# Shaping an antibody interface against a TonB-dependent receptor

The target is a TonB-dependent receptor from Pseudomonadota, or possibly one domain of it. The site combines a short stretch of strand with the end of a helix and the loop that follows.

Target sequence: MRAQSHASLHDFTVDIAFFSGGEQYATQSYTLRASTWFSAEQQALQMSINSVYDNPRIPDLSRSATVRSV

Starting antibody Fv: VH: QVQLQESGAGLVKPSETLSLTCGVAGGSISLVIDSWIRQPPGKGLEWIGEIYSSGYTNYNPSLKSRVTISVDTSKSQFSLKLSSVTAADTAVYYCARIDLRRPTGLALEYWGQGTLVTVSS VL: DIQMTQSPSILSASVGDRVTITCRASQSIRYFLAWYQQKPGKAPTLVIYDATNLHSGVPSRFSGTESGTEFTLTISSLQPDDFATYYCQQVYSTSLTFGQGTKLEIK

Modelled complex:
Amino acid sequence: MRAQSHASLHDFTVDIAFFSGGEQYATQSYTLRASTWFSAEQQALQMSINSVYDNPRIPDLSRSATVRSV
Amino acid sequence: QVQLQESGAGLVKPSETLSLTCGVAGGSISLVIDSWIRQPPGKGLEWIGEIYSSGYTNYNPSLKSRVTISVDTSKSQFSLKLSSVTAADTAVYYCARIDLRRPTGLALEYWGQGTLVTVSS
Amino acid sequence: DIQMTQSPSILSASVGDRVTITCRASQSIRYFLAWYQQKPGKAPTLVIYDATNLHSGVPSRFSGTESGTEFTLTISSLQPDDFATYYCQQVYSTSLTFGQGTKLEIK
């Protein structure tokens, strides 16, 4: 028996919205492959740590993810 | 189109307070960071400090004890007060704005034309 | 505080030359580096943001690079309008700092 095939992967687009004090100032979109929308969300949130919109000078920085299937 | 203009007295006596106002036309009232930068004649740029639209401030540590930056959103203005000035505070003073919605990130995209302030007896 | 060491202080060059100005941060600032051009008697103007992105209206002969804590501004074929003083600025910490400046003058 061959090694198991890859898990069923789907294409997702995840929009990470960046907020300062509750007001949105930017969006970063990620296109990625994952088995579930939750995994896609977690991957995009992790990638967003390296976004140009993640800067320590932004006061009350927060973010939210919106997952879209393609 | 965003335009900034500095105003205030061009001559200040030693030990007194330097006071400048920057008027902002055509800009947003939220998600902005407003800054003061100075440049002594023939020398480099020095960041003085910034104020967020929320009222939060950051100051250059070497100036922090003497600097107050404030904002009046109803007048679309922000101001600089630098106390206890000496000849070393003679410089061209610039105001500048960052708009967080712009793709330019945290770079100073909009600048006033600058105003010379001379500290002299 | 994050120190920005800019070199050279003065650069003499001719129209058509390729010139490079270097800025080094004393610690990581990721991509949060801007380049400004300043002509005598004028306010600085933004050239490059986020280390590598050209500001709107800046000629394509300008480019920026980032490698670790070392950043460059390159002008591929120098034009008369490019003779000015250039400053880098880190926009990462809550205590922003500029480089000392590079005066680019005609040879």
């Amino acid at each position: 028996m061959r090694a198991q095939s890859h898990a069923s992967l789907h294409d997702f687009t995840v929009d990470i919205a960046f907020f300062s004090g509750g007001e949105q100032y930017a969006t970063q979109s990620y296109t990625l492959r994952a088995s579930t929308w939750f995994s896609a969300e977690q991957q995009a949130l992790q990638m967003s740590i390296n976004s140009v919109y993640d800067n320590p000078r932004i006061p009350d920085l927060s973010r939210s993810a919106t997952v879209r299937s393609v | 189109q965003v335009q900034l203009q500095e105003s205030g007295a061009g001559l200040v006596k030693p030990s007194e307070t330097l006071s400048l106002t920057c008027g902002v036309a055509g800009g947003s009232i939220s998600l902005v960071i407003d800054s003061w930068i100075r440049q002594p004649p023939g020398k480099g740029l020095e960041w003085i400090g910034e104020i967020y639209s929320s009222g939060y401030t950051n100051y250059n540590p070497s100036l922090k004890s003497r600097v107050t930056i404030s904002v009046d959103t109803s007048k679309s203005q922000f101001s600089l007060k630098l106390s206890s000035v000496t000849a070393a505070d003679t410089a061209v003073y610039y105001c500048a704005r960052i708009d967080l919605r712009r793709p330019t990130g945290l770079a100073l995209e909009y600048w006033g034309q600058g105003t010379l302030v001379t500290v002299s007896s | 505080d994050i120190q920005m060491t800019q070199s050279p202080s003065i650069l003499s060059a001719s129209v058509g030359d390729r010139v490079t100005i270097t800025c080094r941060a004393s610690q990581s600032i990721r991509y949060f580096l801007a380049w400004y051009q300043q002509k005598p008697g004028k306010a600085p103007t933004l050239v490059i943001y986020d280390a590598t992105n050209l500001h709107s209206g800046v000629p394509s002969r300008f480019s920026g690079t980032e490698s670790g804590t070392e950043f460059t501004l390159t002008i591929s074929s120098l034009q008369p309008d490019d003779f000015a003083t250039y400053y880098c600025q880190q926009v990462y910490s809550t205590s922003l700092t500029f480089g000392q400046g590079t005066k680019l003058e005609i040879k």

All structures here are computed rather than measured, as is every verdict on whether a replacement strengthens, weakens or maintains binding. Antibody residues carry H: or L: for the heavy or light chain and are numbered sequentially along each. Target residues have no prefix.

The heavy chain meets the strand at Glu23 and Tyr25, the light chain covers the stretch around Asn50 and Val52, and both share the loop from Asn55 to Pro59.

## The strand and the loop

The first variant combines H:L31Y with L:R30K. H:Leu31 rests against Glu23 and Tyr25, while L:Arg30 hydrogen-bonds to the backbone of Asn50, Ser51 and Asp54. The pair ranks worse than the start and is dropped. No reliable bound arrangement emerges, and the effects of the bulkier ring and the lost guanidinium group cannot be separated here.

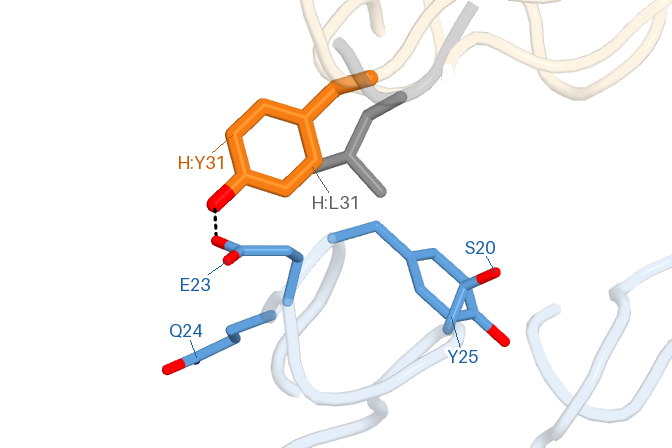
H:L31Y beside Ser20, Glu23, Gln24 and Tyr25, with the old side chain gray, the new one orange and target residues blue. Throughout, dashed lines are the polar contacts of just the one model drawn; the description keeps to bonds found in a majority of the models.

Next come H:Y56T and L:L96V. H:Tyr56 has no lasting contact with the target, and L:Leu96 lies against Arg57. The variant is computed to be favorable and becomes the best design so far, so both replacements carry forward. H:Thr56 also stays off the target, L:Val96 still meets Arg57, and H:Leu106 now reaches it too. The shorter valine may let the arginine settle differently, but either replacement could be responsible.

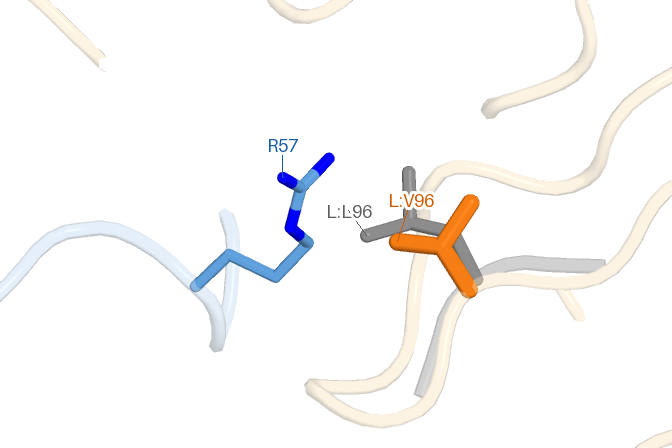
L:L96V beside target Arg57.

H:E50I and H:L106V alter a glutamate that forms a salt bridge with Arg57 and a leucine that touches Asn55, Arg57 and Ile58. Together they are predicted to impair binding severely, and the complex cannot be modelled with confidence. Isoleucine cannot balance the arginine's charge and valine has less reach, so both may contribute.

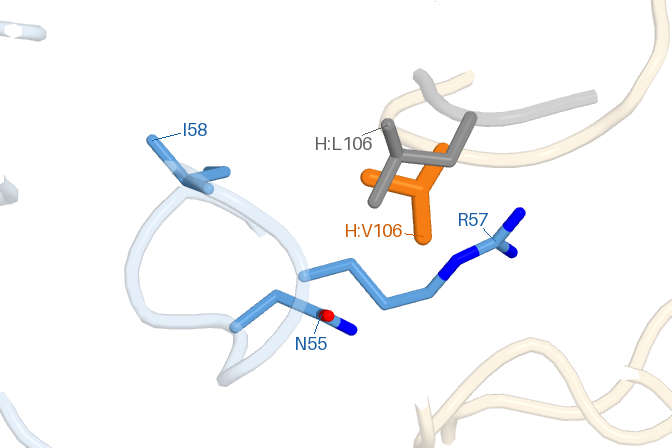
H:L106V with target Asn55, Arg57 and Ile58.

L:T52S is paired with L:V91L. L:Thr52 makes no consistent contact, while L:Val91 hydrogen-bonds to Asn55 through its own backbone. The ranking is essentially unchanged, and neither replacement is kept. L:Ser52 remains uninvolved and L:Leu91 retains the bond, plausibly because a main-chain interaction needs no particular side-chain group.

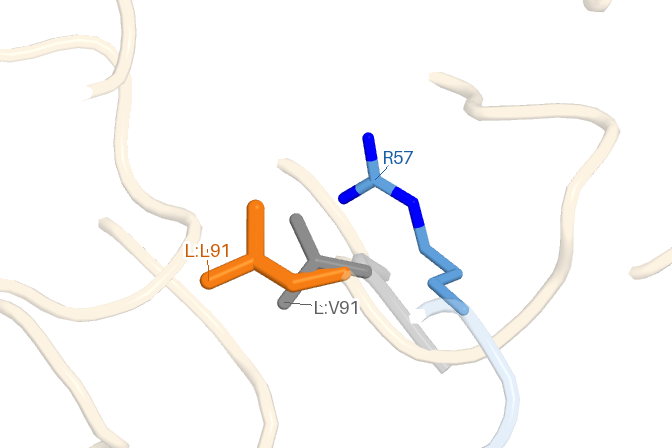
L:V91L near target Arg57.

L:Y92F removes the hydroxyl from a ring that lies on Pro56. It is computed to be neutral, and tyrosine stays. Phenylalanine covers the proline too, which suggests that the hydroxyl adds little.

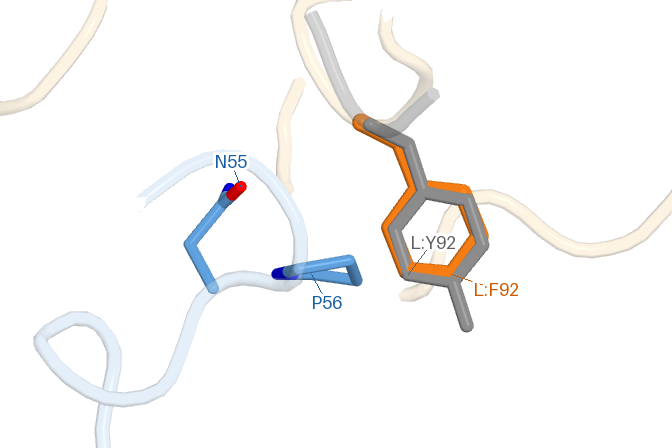
L:Y92F with target Asn55 and Pro56.

## The leucines facing Tyr25

H:L100D puts aspartate where H:Leu100 nestles against Tyr25 and Ile58. The variant ranks far worse than the best design so far and yields no trustworthy model of the complex. A likely cause is that the carboxylate must shed water to sit between these largely nonpolar side chains, neither of which offers a countercharge.

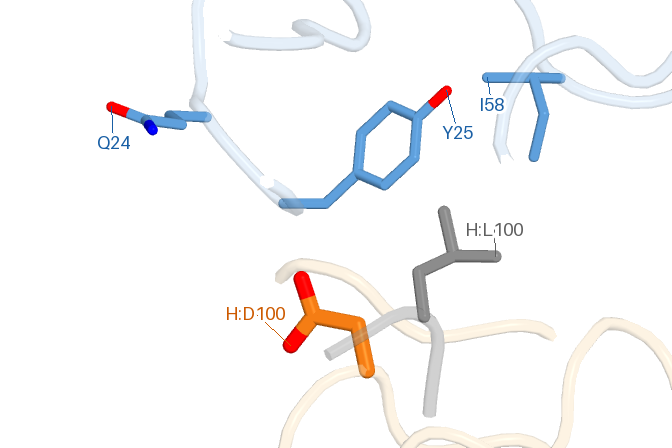
H:L100D, laid onto the earlier design's pose, with target Gln24, Tyr25 and Ile58.

H:L31Y now appears alone, replacing the leucine that contacts Glu23 and Tyr25. It is computed to be strongly unfavorable, and the antibody's placement becomes uncertain. Tyrosine may be too large for this spot on the strand. It could thus account for the first variant's decline, leaving the effect of L:R30K unresolved.

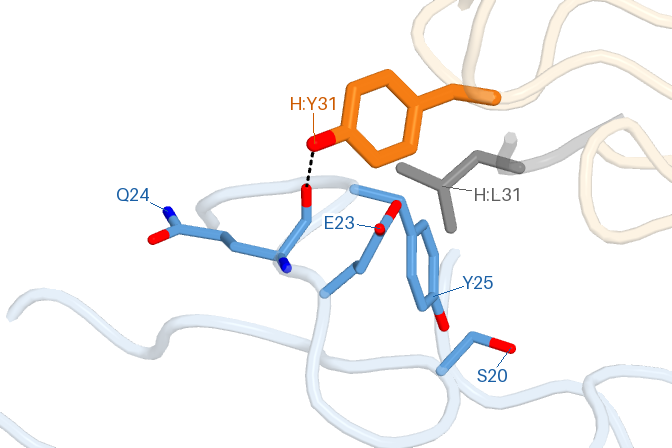
H:L31Y with target Ser20, Glu23, Gln24 and Tyr25.

H:L31F offers the same neighbors, Glu23 and Tyr25, a ring without a hydroxyl. This also ranks far worse, again without a dependable structure. Since both aromatics fare poorly, the ring's bulk or shape is a likelier problem than polarity. H:Leu31 stays.

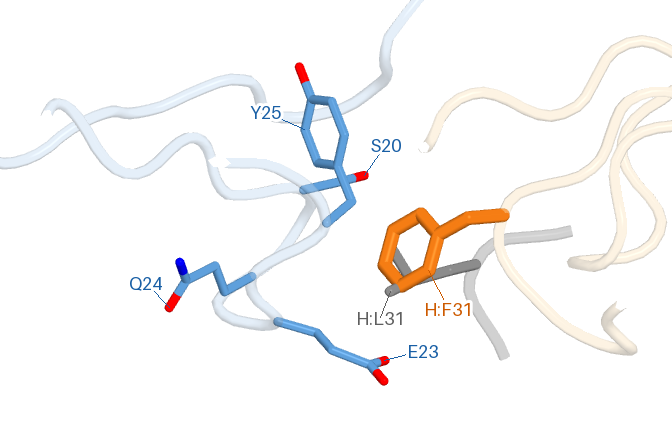
H:L31F with target Ser20, Glu23, Gln24 and Tyr25.

## The light chain from Asn50 to Arg57

L:V91A trims the residue whose backbone bonds to Asn55. Predicted binding is about the same, and valine is retained. The bond survives, although L:Val96 loses touch with Arg57, a contact that seems dispensable in this setting.

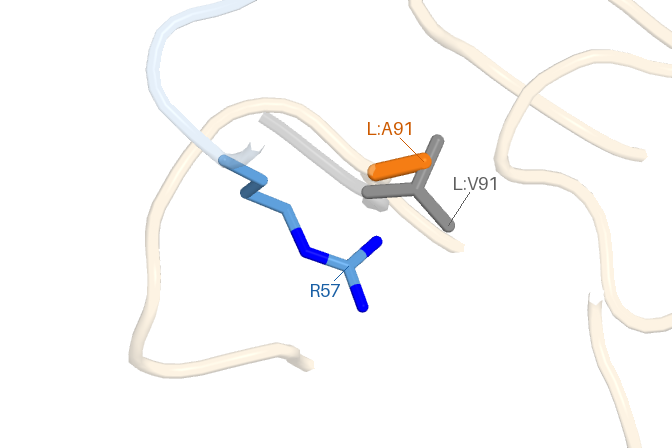
L:V91A near target Arg57.

L:R30T comes with L:T94N. In the best design so far, L:Arg30 bonds to the backbone of Asn50 and Asp54, while L:Thr94 only grazes Arg57. The combination is predicted to impair binding greatly, and its contacts cannot be read reliably. Threonine probably cannot span the backbone carbonyls that a long arginine reaches, though a contribution from L:T94N cannot be excluded.

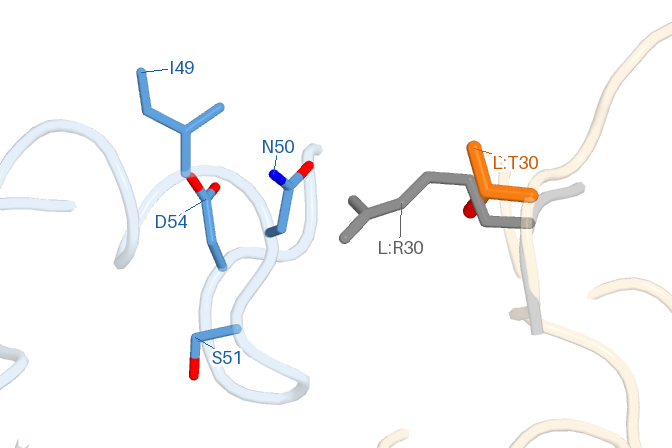
L:R30T with target Ile49, Asn50, Ser51 and Asp54.

L:Y31V replaces a tyrosine that leans on Val52 and hydrogen-bonds to the backbone of Asn50 and Val52. The variant ranks far better and becomes the best design so far, carrying L:Val31 forward. Valine loses those bonds and merely brushes Val52, so the contacts do not explain the gain. A compact side chain might relieve crowding or favor a better loop shape. Visible hydrogen bonds evidently do not prove that a residue is the best choice.

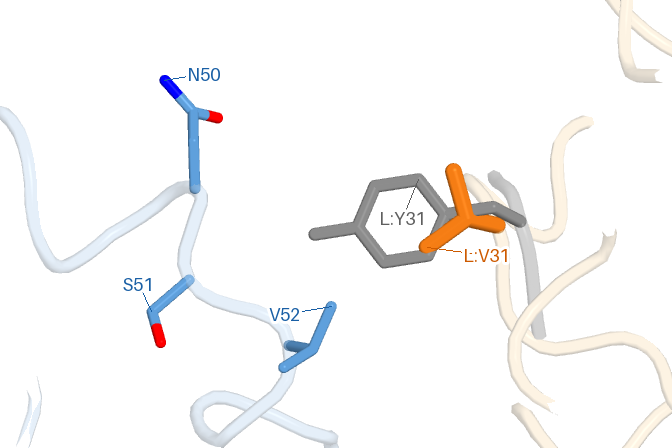
L:Y31V with target Asn50, Ser51 and Val52.

## Around Asn55, Pro56 and Arg57

H:E50W exchanges the salt-bridge partner of Arg57 for tryptophan. The replacement is computed to be highly unfavorable, leaving no convincing bound model. Lost charge pairing is the simplest explanation that also fits the earlier H:E50I variant, although the large indole may add crowding.

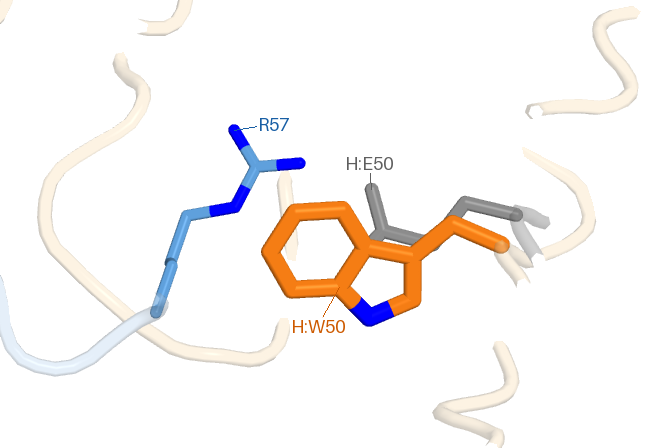
H:E50W beside target Arg57.

L:Y92V swaps the ring over Pro56 for a small branched side chain. It ranks about level with the best design so far and is not adopted. Valine still meets Pro56, the L:Val91 backbone gains a hydrogen bond to Arg57, and H:Leu100 loses contact with Ile58. Taken with L:Y92F, this suggests that the proline needs only a nonpolar surface, aromatic or otherwise.

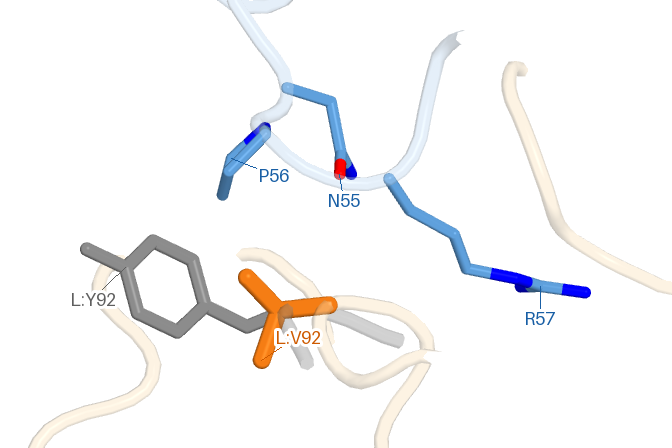
L:Y92V with target Asn55, Pro56 and Arg57.

L:V91A returns, now alongside L:Val31, at the position whose backbone bonds to Asn55. Again it is computed to be neutral and is left out. Alanine preserves the bond, supporting the idea that valine's extra methyl groups contribute little.

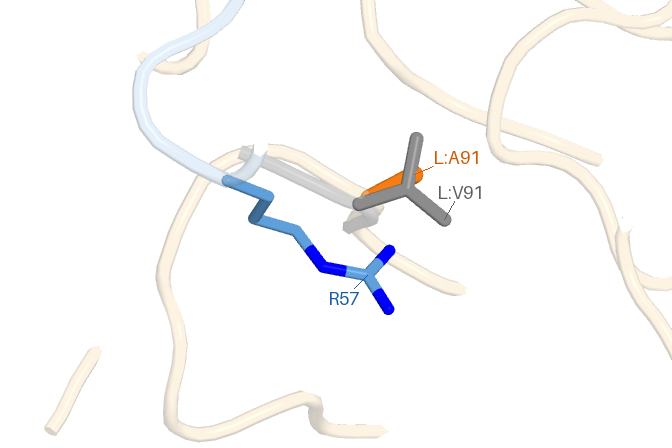
L:V91A shown with target Arg57.

L:F32Y adds a hydroxyl to the ring that sits against Val52 and Asn55. It is predicted to impair binding, so phenylalanine stays. Tyrosine keeps those contacts and adds hydrogen bonds to the backbone of Val52 and Asp54, while the L:Val91 backbone bond switches from Asn55 to Arg57. Stripping water from the hydroxyl and rearranging the neighbors may cost more than the new bonds return.

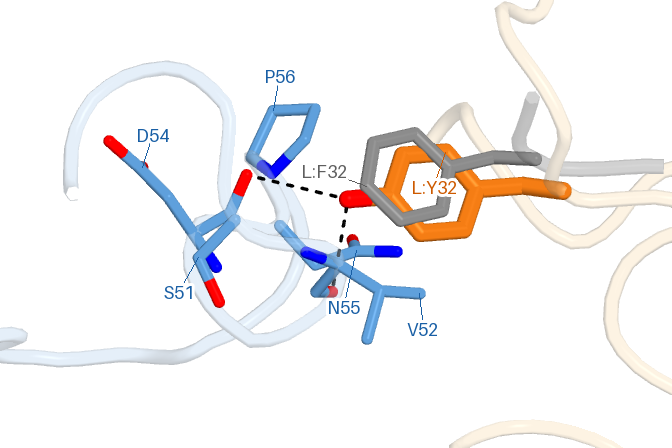
L:F32Y with target Ser51, Val52, Asp54, Asn55 and Pro56.

L:V91W places an indole on the residue whose main chain holds Asn55. This variant ranks far worse. Tryptophan presses against Asn55, its backbone bonds to Arg57 instead, and H:Leu106 loses its contact with Asn55. Because alanine and leucine are tolerated, the position seems to have a size limit beyond which the loop is disturbed.

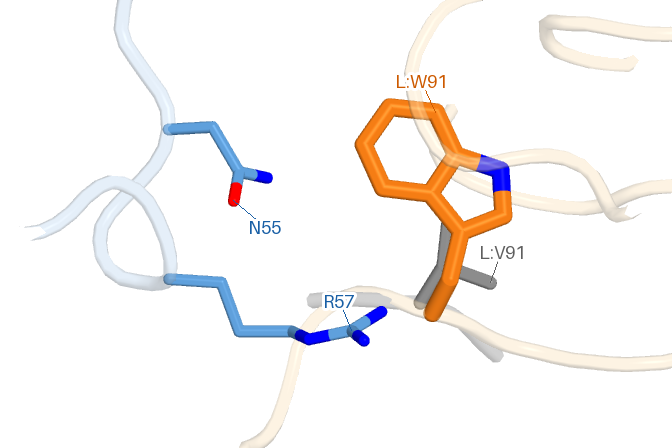
L:V91W with target Asn55 and Arg57.

H:I98T puts a smaller, more polar residue in place of an isoleucine that just reaches Arg57. Predicted binding hardly changes, and isoleucine remains. Threonine makes no persistent contact, implying that the original touch matters little.

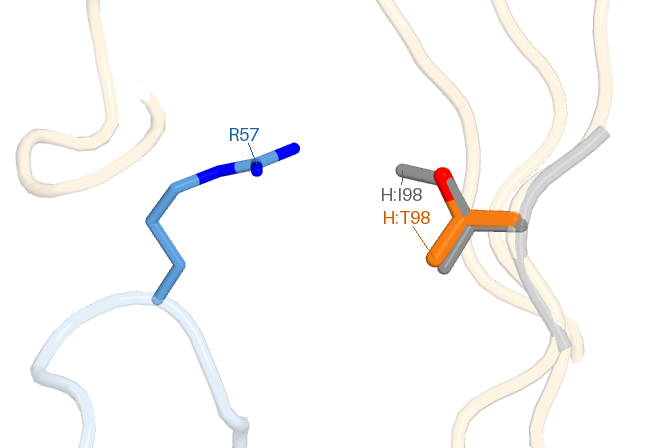
H:I98T near target Arg57.

L:T94W enlarges a threonine in glancing contact with Arg57. The variant ranks about the same and is not kept. Tryptophan likewise only skims the arginine, perhaps because its bulk can point toward solvent.

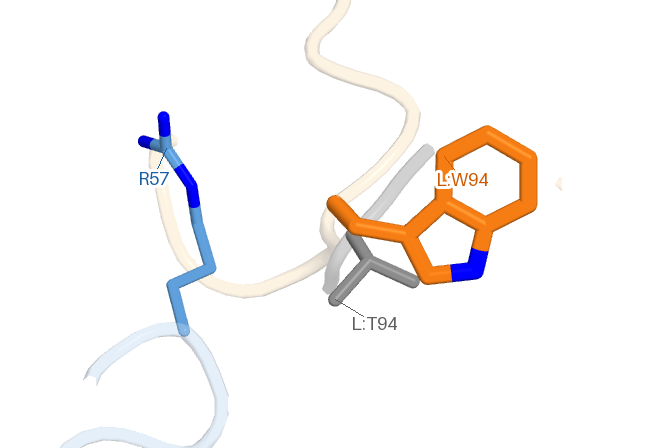
L:T94W near target Arg57.

## The interface as a whole

The best design overall carries H:Y56T, L:Y31V and L:L96V. It ranks far better than the start, and its interface is predicted with moderate confidence.

Final sequence: VH: QVQLQESGAGLVKPSETLSLTCGVAGGSISLVIDSWIRQPPGKGLEWIGEIYSSGTTNYNPSLKSRVTISVDTSKSQFSLKLSSVTAADTAVYYCARIDLRRPTGLALEYWGQGTLVTVSS VL: DIQMTQSPSILSASVGDRVTITCRASQSIRVFLAWYQQKPGKAPTLVIYDATNLHSGVPSRFSGTESGTEFTLTISSLQPDDFATYYCQQVYSTSVTFGQGTKLEIK

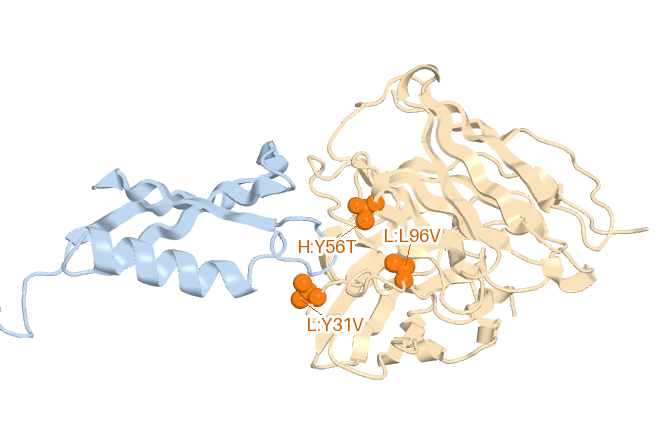
The final complex, with the target pale blue, the antibody pale orange and side chains that differ from the start as orange spheres.

The predictions favor a binder that gives Arg57 an acidic partner at H:Glu50 and aliphatic neighbors at H:Leu106 and L:Val96. Nearby, H:Tyr52, which is never varied, bonds to the Arg57 backbone and covers Pro59. Along the strand, H:Ser30 bonds to Glu23, and the predictions prefer leucines against Tyr25, disfavoring aromatic rings in place of H:Leu31 and aspartate in place of H:Leu100.

On the light chain, the favored arrangement has a long hydrogen-bond donor at L:Arg30, a compact residue at L:Val31 and a ring without a hydroxyl at L:Phe32. The backbone bond from L:Val91 to Asn55 is compatible with small or medium aliphatic side chains, but not tryptophan. There is more latitude at L:Tyr92, provided it offers Pro56 a nonpolar surface, and at the peripheral H:Ile98 and L:Thr94. Overall, the predictions favor preserving the charge pair and the snug nonpolar contacts, and avoiding extra bulk in the middle of the interface even when it brings new hydrogen bonds.